Single replacements in a nanobody directed at small ribosomal subunit protein bS6

The target is small ribosomal subunit protein bS6.

Target sequence: MSFYESVFIVRQDVSLNDIDKIVDDFSKIIKDNNGAIVKKEYWGLRALAYKIGNHKKGHYYLLGLDTTPAVKQELERKMKLNENIIRFLTQKVDSISNEPSPILKNQSTENTPVIDVTAN

Starting nanobody, numbered sequentially along its chain: QVQLQESGGGLVQAGGSLRLSCTTSGFTYSIELMSWFRQAPGEEREFVGRIVVGSGSTRYADSVKGRFTISRDNAKNTFYLQMNSLKTEDTAVYYCAALDERSYNRYWGQGTQVTVSS

Predicted complex (target, then binder):
Amino acid sequence: MSFYESVFIVRQDVSLNDIDKIVDDFSKIIKDNNGAIVKKEYWGLRALAYKIGNHKKGHYYLLGLDTTPAVKQELERKMKLNENIIRFLTQKVDSISNEPSPILKNQSTENTPVIDVTAN
Amino acid sequence: QVQLQESGGGLVQAGGSLRLSCTTSGFTYSIELMSWFRQAPGEEREFVGRIVVGSGSTRYADSVKGRFTISRDNAKNTFYLQMNSLKTEDTAVYYCAALDERSYNRYWGQGTQVTVSS
Repeated sequence: MSFYESVFIVRQDVSLNDIDKIVDDFSKIIKDNNGAIVKKEYWGLRALAYKIGNHKKGHYYLLGLDTTPAVKQELERKMKLNENIIRFLTQKVDSISNEPSPILKNQSTENTPVIDVTAN
Repeated sequence: QVQLQESGGGLVQAGGSLRLSCTTSGFTYSIELMSWFRQAPGEEREFVGRIVVGSGSTRYADSVKGRFTISRDNAKNTFYLQMNSLKTEDTAVYYCAALDERSYNRYWGQGTQVTVSS
């Protein structure tokens, strides 16, 4: 098993309750295969680095994963099939930080940094 | 209000065994995940292992696999780290950390020293 960080962007027009359901579905894929979700962070509604379709914003979400490459690939396949997911990026990491991500520490600013997620 | 307290650390000779305990209290919701970490002087905190409370699934760092075992006592809200075949490189302060099932906030104990002498 390995650690992964997966950032995905949900369409702006999806409600927070529906985002929670999406996150639960993705988490279930990991948990049902002897994995664990070791971090779960909602980064808020943020501007996209560039316009994707007709969307200028999206809901950014981070999952920290402890799982196998095969299960990670299955999660990515499900993300590709979900019409509410605009973009995602999953990267293998040596460890997952125990502290809240820096982006959460800056949420009080007027100018939220644009986060570029270019993989899928 | 949330409290985690490690105990059971001490001095042990190489090849010996030690069992650490992590007693939990004050959680409003259930614990999702209990992890053990360790930190040697001058080094970063290192993952040792974790148990997913609901499924009982465990995972261990390669450096301790086959030697360390995580378990829990449901009745006492206590988690254990059984450490067997101890080596001098296992010397560190050991921490337990619990993940709240709803907030995903992580709570830490204060740590317990384990020293393995040759």

All structures and outcomes here come from computed predictions of the interface, not from measurements.

The first mutant has aspartate in place of Arg59 in CDR2, and the predicted effect is negative relative to the starting nanobody, its parent. The arginine forms a salt bridge with target Asp66, lies against target Met1, Phe3 and Asp66, and hydrogen-bonds to the Met1 backbone. The mutant cannot be placed reliably, plausibly because an acid now faces an acid.

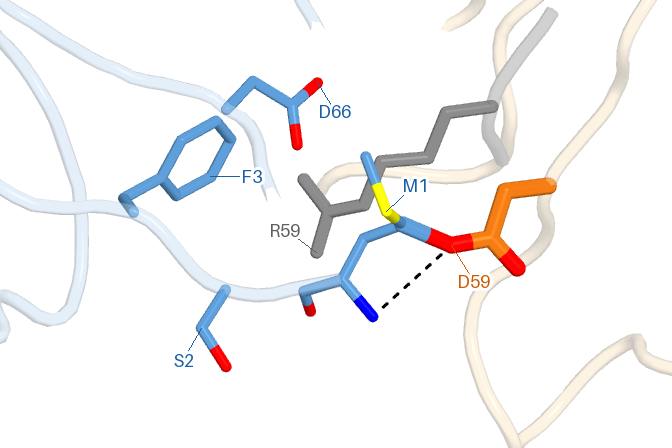
Aspartate (orange) in place of binder Arg59 (gray), with target Met1, Phe3 and Asp66 in blue. Here and below, any dashes link polar atoms that lie close in one sampled model; the text follows the consensus of the predictions, so the two can differ.

Histidine in place of Arg106 in CDR3 has a negative predicted effect. The arginine hydrogen-bonds to the backbone of target Val38 and rests against target Asn98. Histidine may be too short to do the same, although the mutant's position is too uncertain to confirm this.

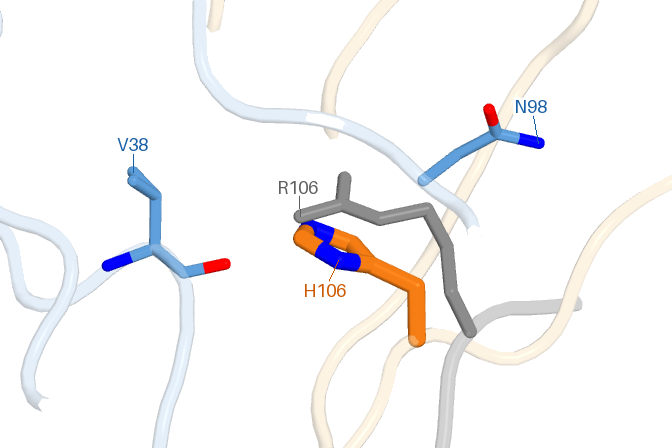
Histidine in place of binder Arg106, with target Val38 and Asn98.

With asparagine in place of Arg50 in CDR2, the predicted effect is negative. The arginine contacts target Ala36 and pairs with the charge of target Asp66. Asparagine has neither its length nor its charge, which may explain why no dependable arrangement of the complex emerges.

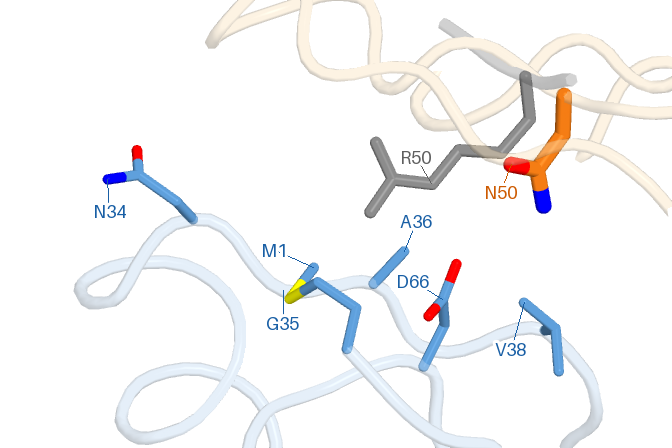
Asparagine in place of binder Arg50, with target Ala36, Val38 and Asp66.

Arginine in place of Ser57 in CDR2 gives a negative predicted effect. The serine hydrogen-bonds to the backbone of target Asn34, whereas the mutant's contacts are unresolved. A long, charged side chain may fit poorly where a small hydroxyl approaches the target's main chain.

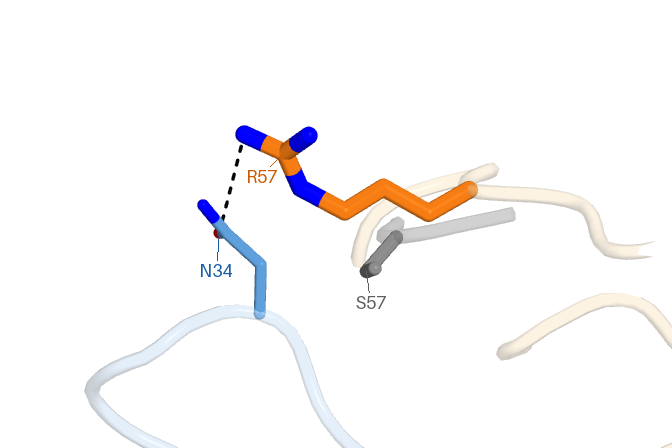
Arginine in place of binder Ser57, with target Asn34.

For tyrosine in place of Arg50, the predicted effect is positive. The salt bridge to target Asp66 gives way to a hydrogen bond, and the ring lies against target Ala36, Val38 and Asp66. Tyrosine seems to suit this spot by covering a small nonpolar patch while still offering the acid a partner. Binder Ser57 loses its hydrogen bond to the target backbone, but this mutant becomes the parent.

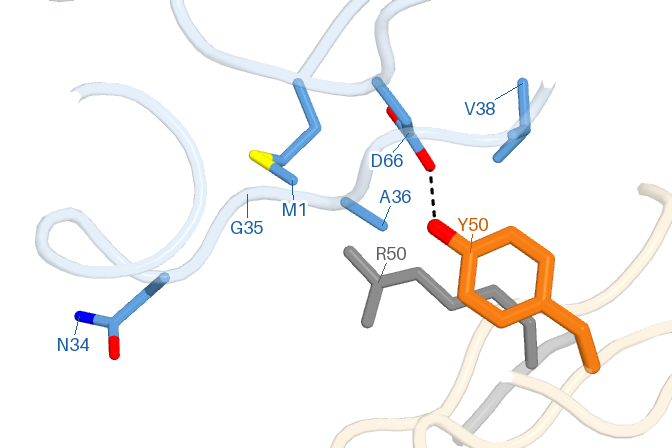
Tyrosine in place of binder Arg50, with target Ala36, Val38 and Asp66.

Aspartate in place of Arg59, now tested alongside Tyr50, has a strongly negative predicted effect. In this parent the arginine still touches target Phe3 and forms its salt bridge with target Asp66. The mutant again lacks a reliable placement, suggesting that the tyrosine's hydrogen bond to the same acid cannot offset a charge reversal nearby.

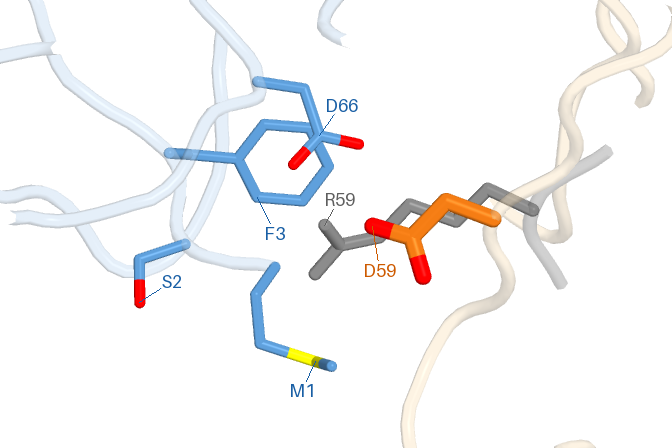
Aspartate in place of binder Arg59, with target Met1, Ser2, Phe3 and Asp66.

With aspartate in place of Tyr104 in CDR3, the predicted effect is about neutral. The tyrosine rests on target Ile37 and Lys40, while the aspartate only grazes target Lys40, Glu41 and Tyr42. The nanobody shifts, so that its Glu32 forms a salt bridge with target Lys40, its Leu99 meets that same lysine, and its Phe47 reaches target Ile96. These gains may balance the loss of the ring. The parent is retained.

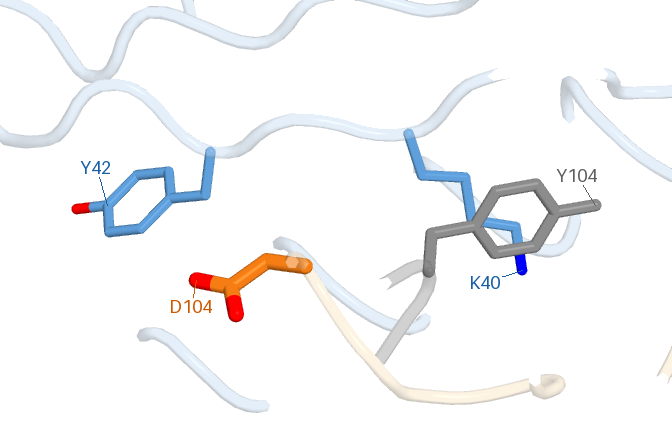
Aspartate in place of binder Tyr104, with target Lys40 and Tyr42 and the parent laid onto the new pose.

Phenylalanine in place of Leu33 in CDR1 produces a large negative predicted effect. The leucine sits just within reach of target Ala36, Ile37 and Val38. There may be too little room for a rigid ring beside this strand, though the mutant's model is too uncertain to show a clash.

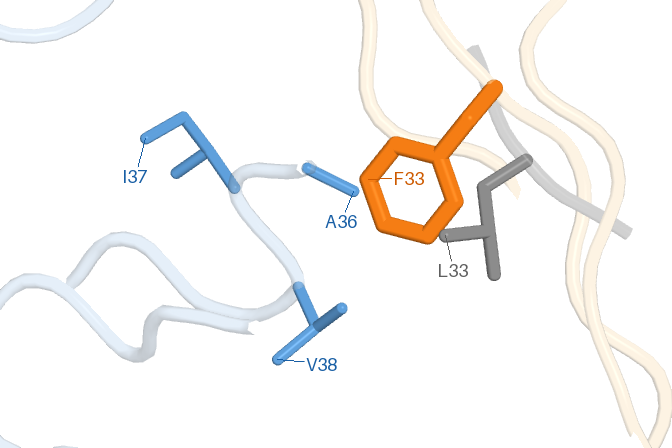
Phenylalanine in place of binder Leu33, with target Ala36, Ile37 and Val38.

The predicted effect of leucine in place of Tyr50 is negative. Leucine is nonpolar enough for target Ala36 and Val38, but it is shorter than tyrosine and cannot hydrogen-bond to target Asp66. Its contacts cannot be assigned, yet the result suggests that hydrophobic character alone is insufficient here.

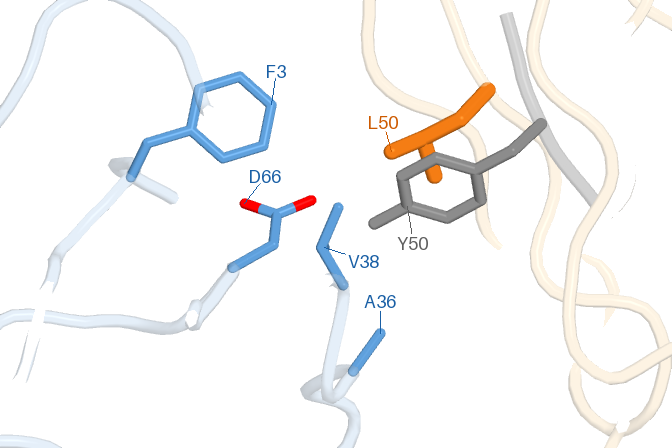
Leucine in place of binder Tyr50, with target Phe3, Ala36, Val38 and Asp66.

Tyrosine in place of Glu32 in CDR1 has a strongly positive predicted effect. The glutamate forms a salt bridge with Lys31 on a target helix. The tyrosine instead lies along that lysine and hydrogen-bonds to the backbone of target Ile37. Elsewhere, binder Arg45 gains contact with target Asn98, and binder Tyr104 gains a hydrogen bond to target Lys31. Surface salt bridges often contribute little in water, so a ring that covers the lysine and also reaches the main chain is plausibly the firmer anchor. The replacement is carried forward.

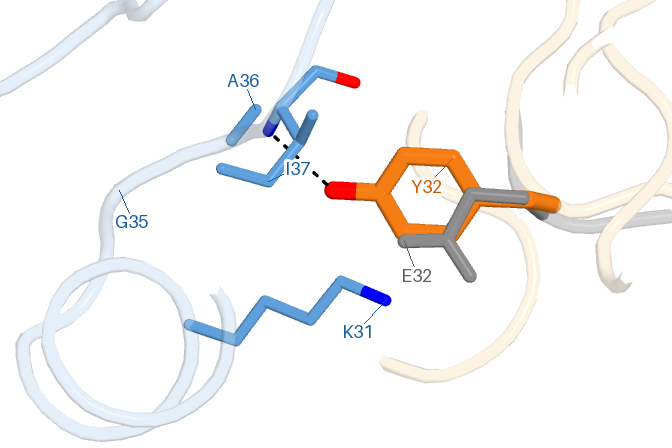
Tyrosine in place of binder Glu32, with target Lys31, Gly35, Ala36 and Ile37.

With leucine in place of Tyr104, the predicted effect is positive. Leucine keeps the contact with target Lys40 but gives up the tyrosine's contact with target Ile37 and its hydrogen bond to target Lys31. Binder Leu33 now settles against target Val38, and the backbone of binder Ser103 hydrogen-bonds to target Lys40. Meanwhile, binder Phe37 leaves target Asn98, and binder Arg59 fits less closely against target Asp66 while keeping the salt bridge. The smaller side chain may let the loops seat better. This mutant becomes the parent.

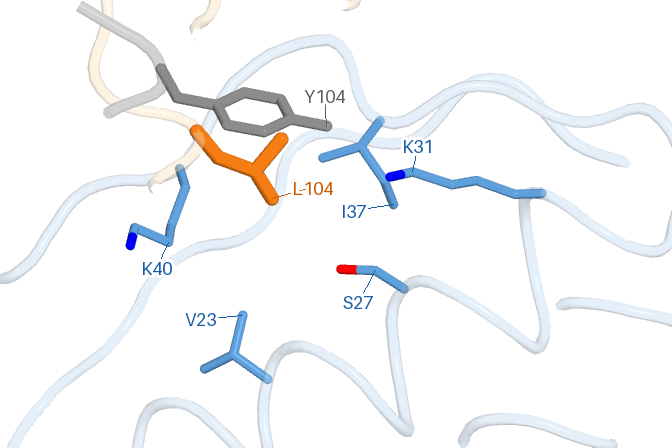
Leucine in place of binder Tyr104, with target Lys31, Ile37 and Lys40.

Histidine in place of Tyr50 gives a strongly negative predicted effect. It still touches target Asp66, but the hydrogen bond and the contacts with target Ala36 and Val38 disappear, and binder Leu33 also loses its hold on that valine. New contacts from binder Phe37 to target Asn98 and from binder Leu104 to target Ile37 do not compensate. The smaller ring apparently leaves the nonpolar patch poorly covered.

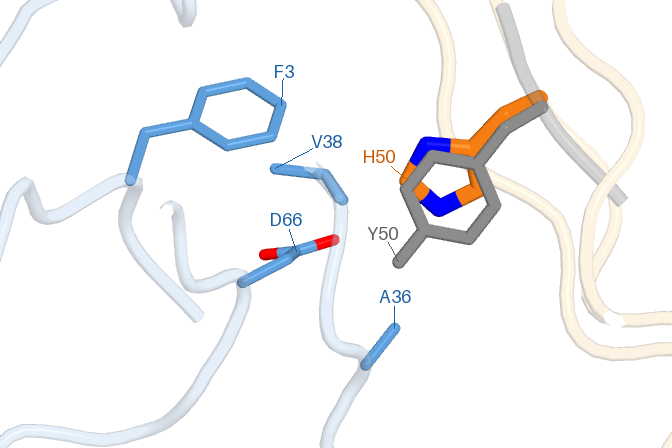
Histidine in place of binder Tyr50, with target Phe3, Ala36, Val38 and Asp66.

For tyrosine in place of Arg106, the predicted effect is strongly negative. In this parent the arginine only brushes target Val38, Lys39 and the loop from Ile96 to Asn98. The tyrosine makes a hydrogen bond to the backbone of target Val38, while binder Leu33 loses its close contact with that residue. These modest changes do not readily explain so large a penalty.

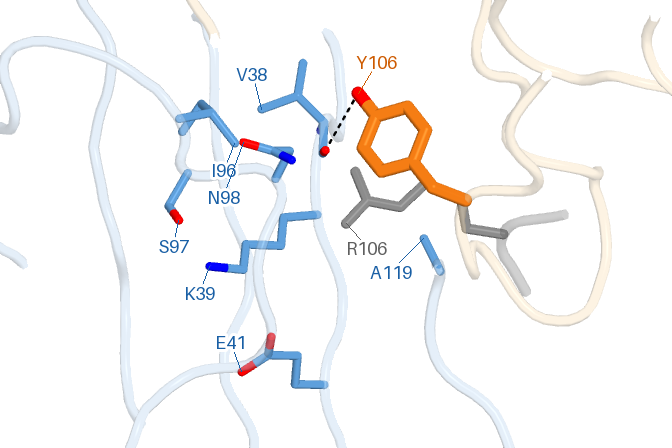
Tyrosine in place of binder Arg106, with target Val38, Lys39, Glu41 and Asn98.

Tryptophan in place of Arg106 also has a large negative predicted effect. Unlike the lightly engaged arginine, it hydrogen-bonds to the backbone of target Val38 and leans on target Asn98. Binder Arg59 regains its close fit against target Asp66, but binder Ser103 loses its bond to target Lys40. The contacts again give no clear cause. Since histidine, tyrosine and tryptophan all fall short, arginine's charge or flexibility may matter.

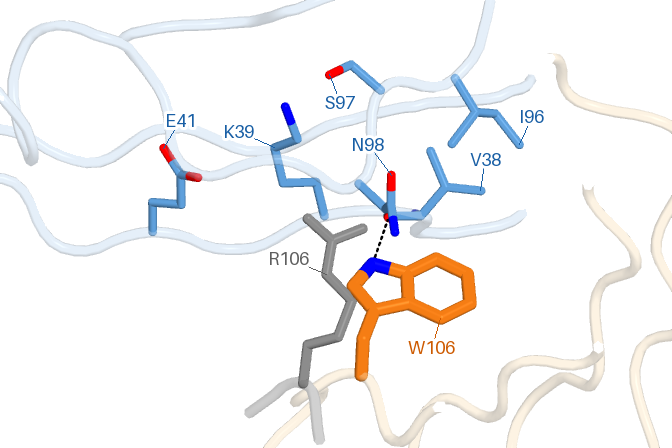
Tryptophan in place of binder Arg106, with target Val38, Lys39, Glu41 and Asn98.

With valine in place of Arg59, the predicted effect is strongly negative. The arginine spans target Phe3 and Asp66, and without it the nanobody has no well-defined position. Valine introduces no repelling charge, so the loss of arginine's reach and salt bridge probably accounts for part of the aspartate results as well.

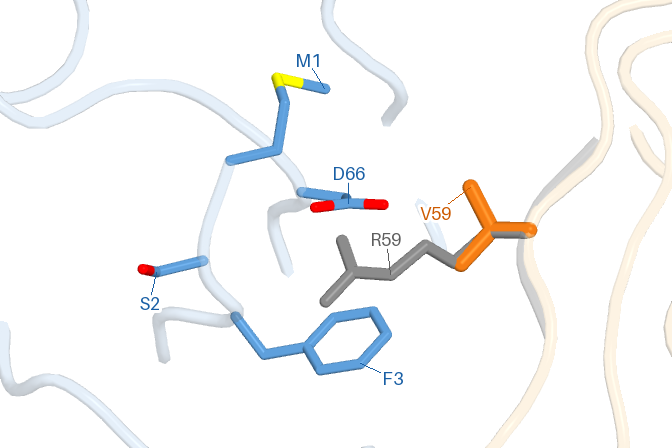
Valine in place of binder Arg59, laid onto the parent's pose, with target Phe3 and Asp66.

Methionine in place of Tyr32 yields a strongly negative predicted effect. The tyrosine contacts target Lys31 and Ile37 and hydrogen-bonds to the latter's backbone. The mutant cannot be positioned with confidence, consistent with a need for the flat ring, its hydroxyl or both.

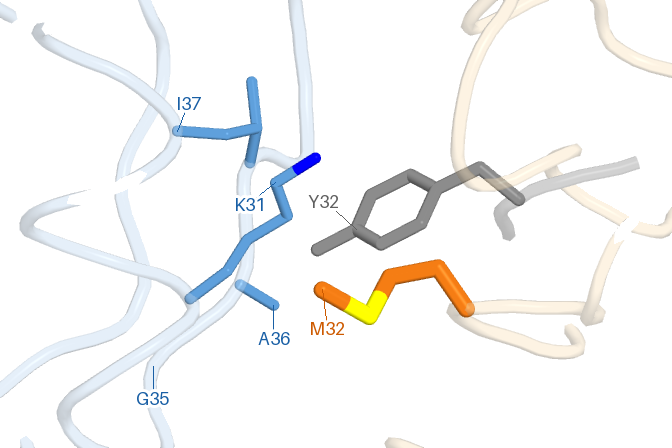
Methionine in place of binder Tyr32, with target Lys31 and Ile37.

The predicted effect of tryptophan in place of Asn105 in CDR3 is negative. The asparagine makes only glancing contact with target Lys40, and the tryptophan finds no consistent partner, although binder Leu104 picks up target Ile37. The added bulk seems to contribute nothing directly, but the contacts leave the decline unexplained.

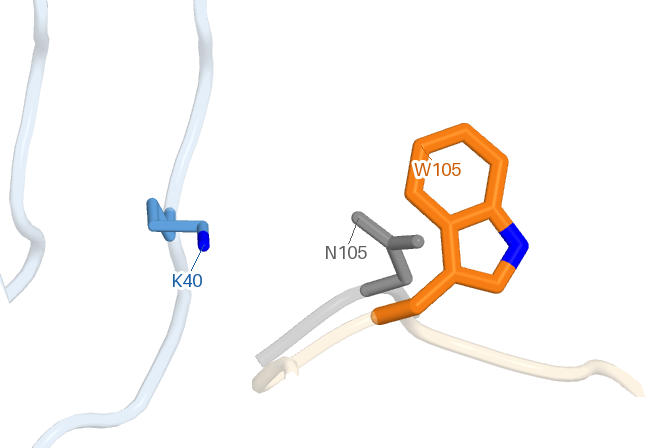
Tryptophan in place of binder Asn105, with target Lys40.

Aspartate in place of Tyr50 has a large negative predicted effect. It removes the ring that covers target Ala36 and Val38 and puts a negative charge where the parent hydrogen-bonds to target Asp66. No trustworthy model of the complex results, and both lost packing and repulsion are likely contributors.

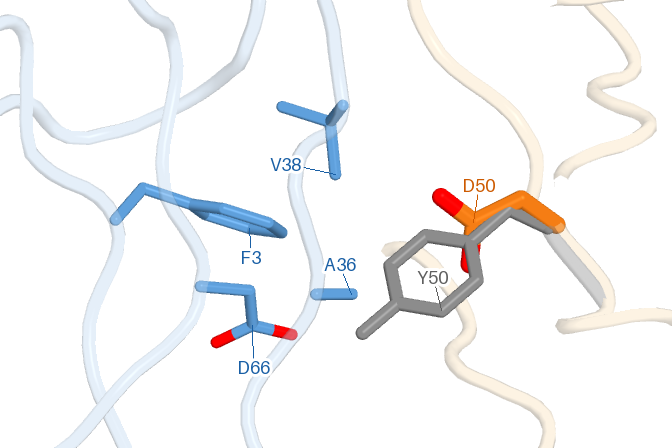
Aspartate in place of binder Tyr50, laid onto the parent's pose, with target Ala36, Val38 and Asp66.

With isoleucine in place of Leu33, the predicted effect is negative. The leucine fits against target Val38, whereas isoleucine merely skims target Ala36, Ile37 and Val38. The two side chains are equal in size but branch differently, so this result, together with that for phenylalanine, suggests a position sensitive to shape.

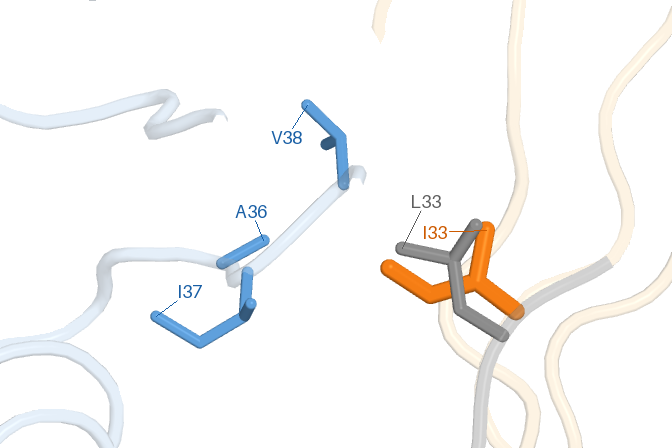
Isoleucine in place of binder Leu33, with target Ala36, Ile37 and Val38.

The best design of the series combines tyrosine in place of Glu32, tyrosine in place of Arg50 and leucine in place of Tyr104. Relative to the starting nanobody, the predicted effect is strongly positive, and the interface is modelled with confidence.

Its sequence is: QVQLQESGGGLVQAGGSLRLSCTTSGFTYSIYLMSWFRQAPGEEREFVGYIVVGSGSTRYADSVKGRFTISRDNAKNTFYLQMNSLKTEDTAVYYCAALDERSLNRYWGQGTQVTVSS

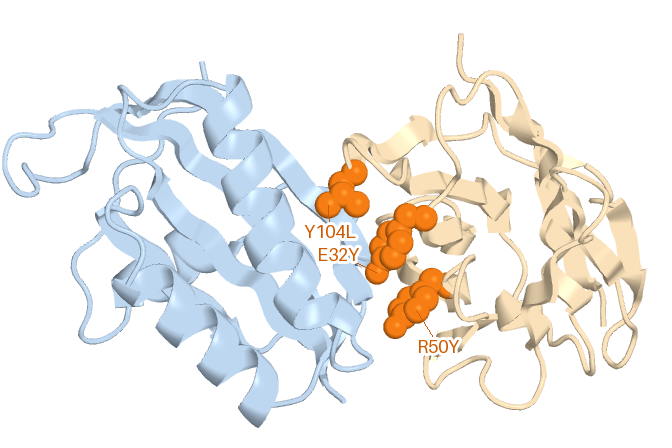
The whole final complex, with the target in pale blue, the binder in pale orange and the replaced side chains Tyr32, Tyr50 and Leu104 as orange spheres.

Overall, the predictions favor a binder that covers the target strand from Ala36 to Lys40 with well-fitted aromatic and aliphatic side chains while supplying polar partners for the strand's backbone and for target Asp66. Tyrosine serves both purposes at binder positions 32 and 50. The former lies on target Lys31 and bonds to the backbone of target Ile37, and the latter covers target Ala36 and Val38 and bonds to target Asp66. Binder position 59 favors a long, positive arginine that reaches target Phe3 and Asp66. Leucine is preferred at binder position 33, against target Val38, and at position 104, against target Lys40. Arginine is preferred at binder position 106 despite its light contacts.

Other binder residues support the modelled interface but are not varied here: Phe47 on target Phe3, Leu99 on target Val38, the Ser103 backbone on target Lys40, and Arg45 and Trp108 on target Asn98. Binder Glu44 lies near the like charge of target Glu99, with untested consequences.

The predictions disfavor acids facing target Asp66 and shorter side chains at binder positions 50 and 59. They also weigh against methionine at binder position 32, a ring or altered branching at 33, aromatic residues at 106, arginine at 57 and tryptophan at 105.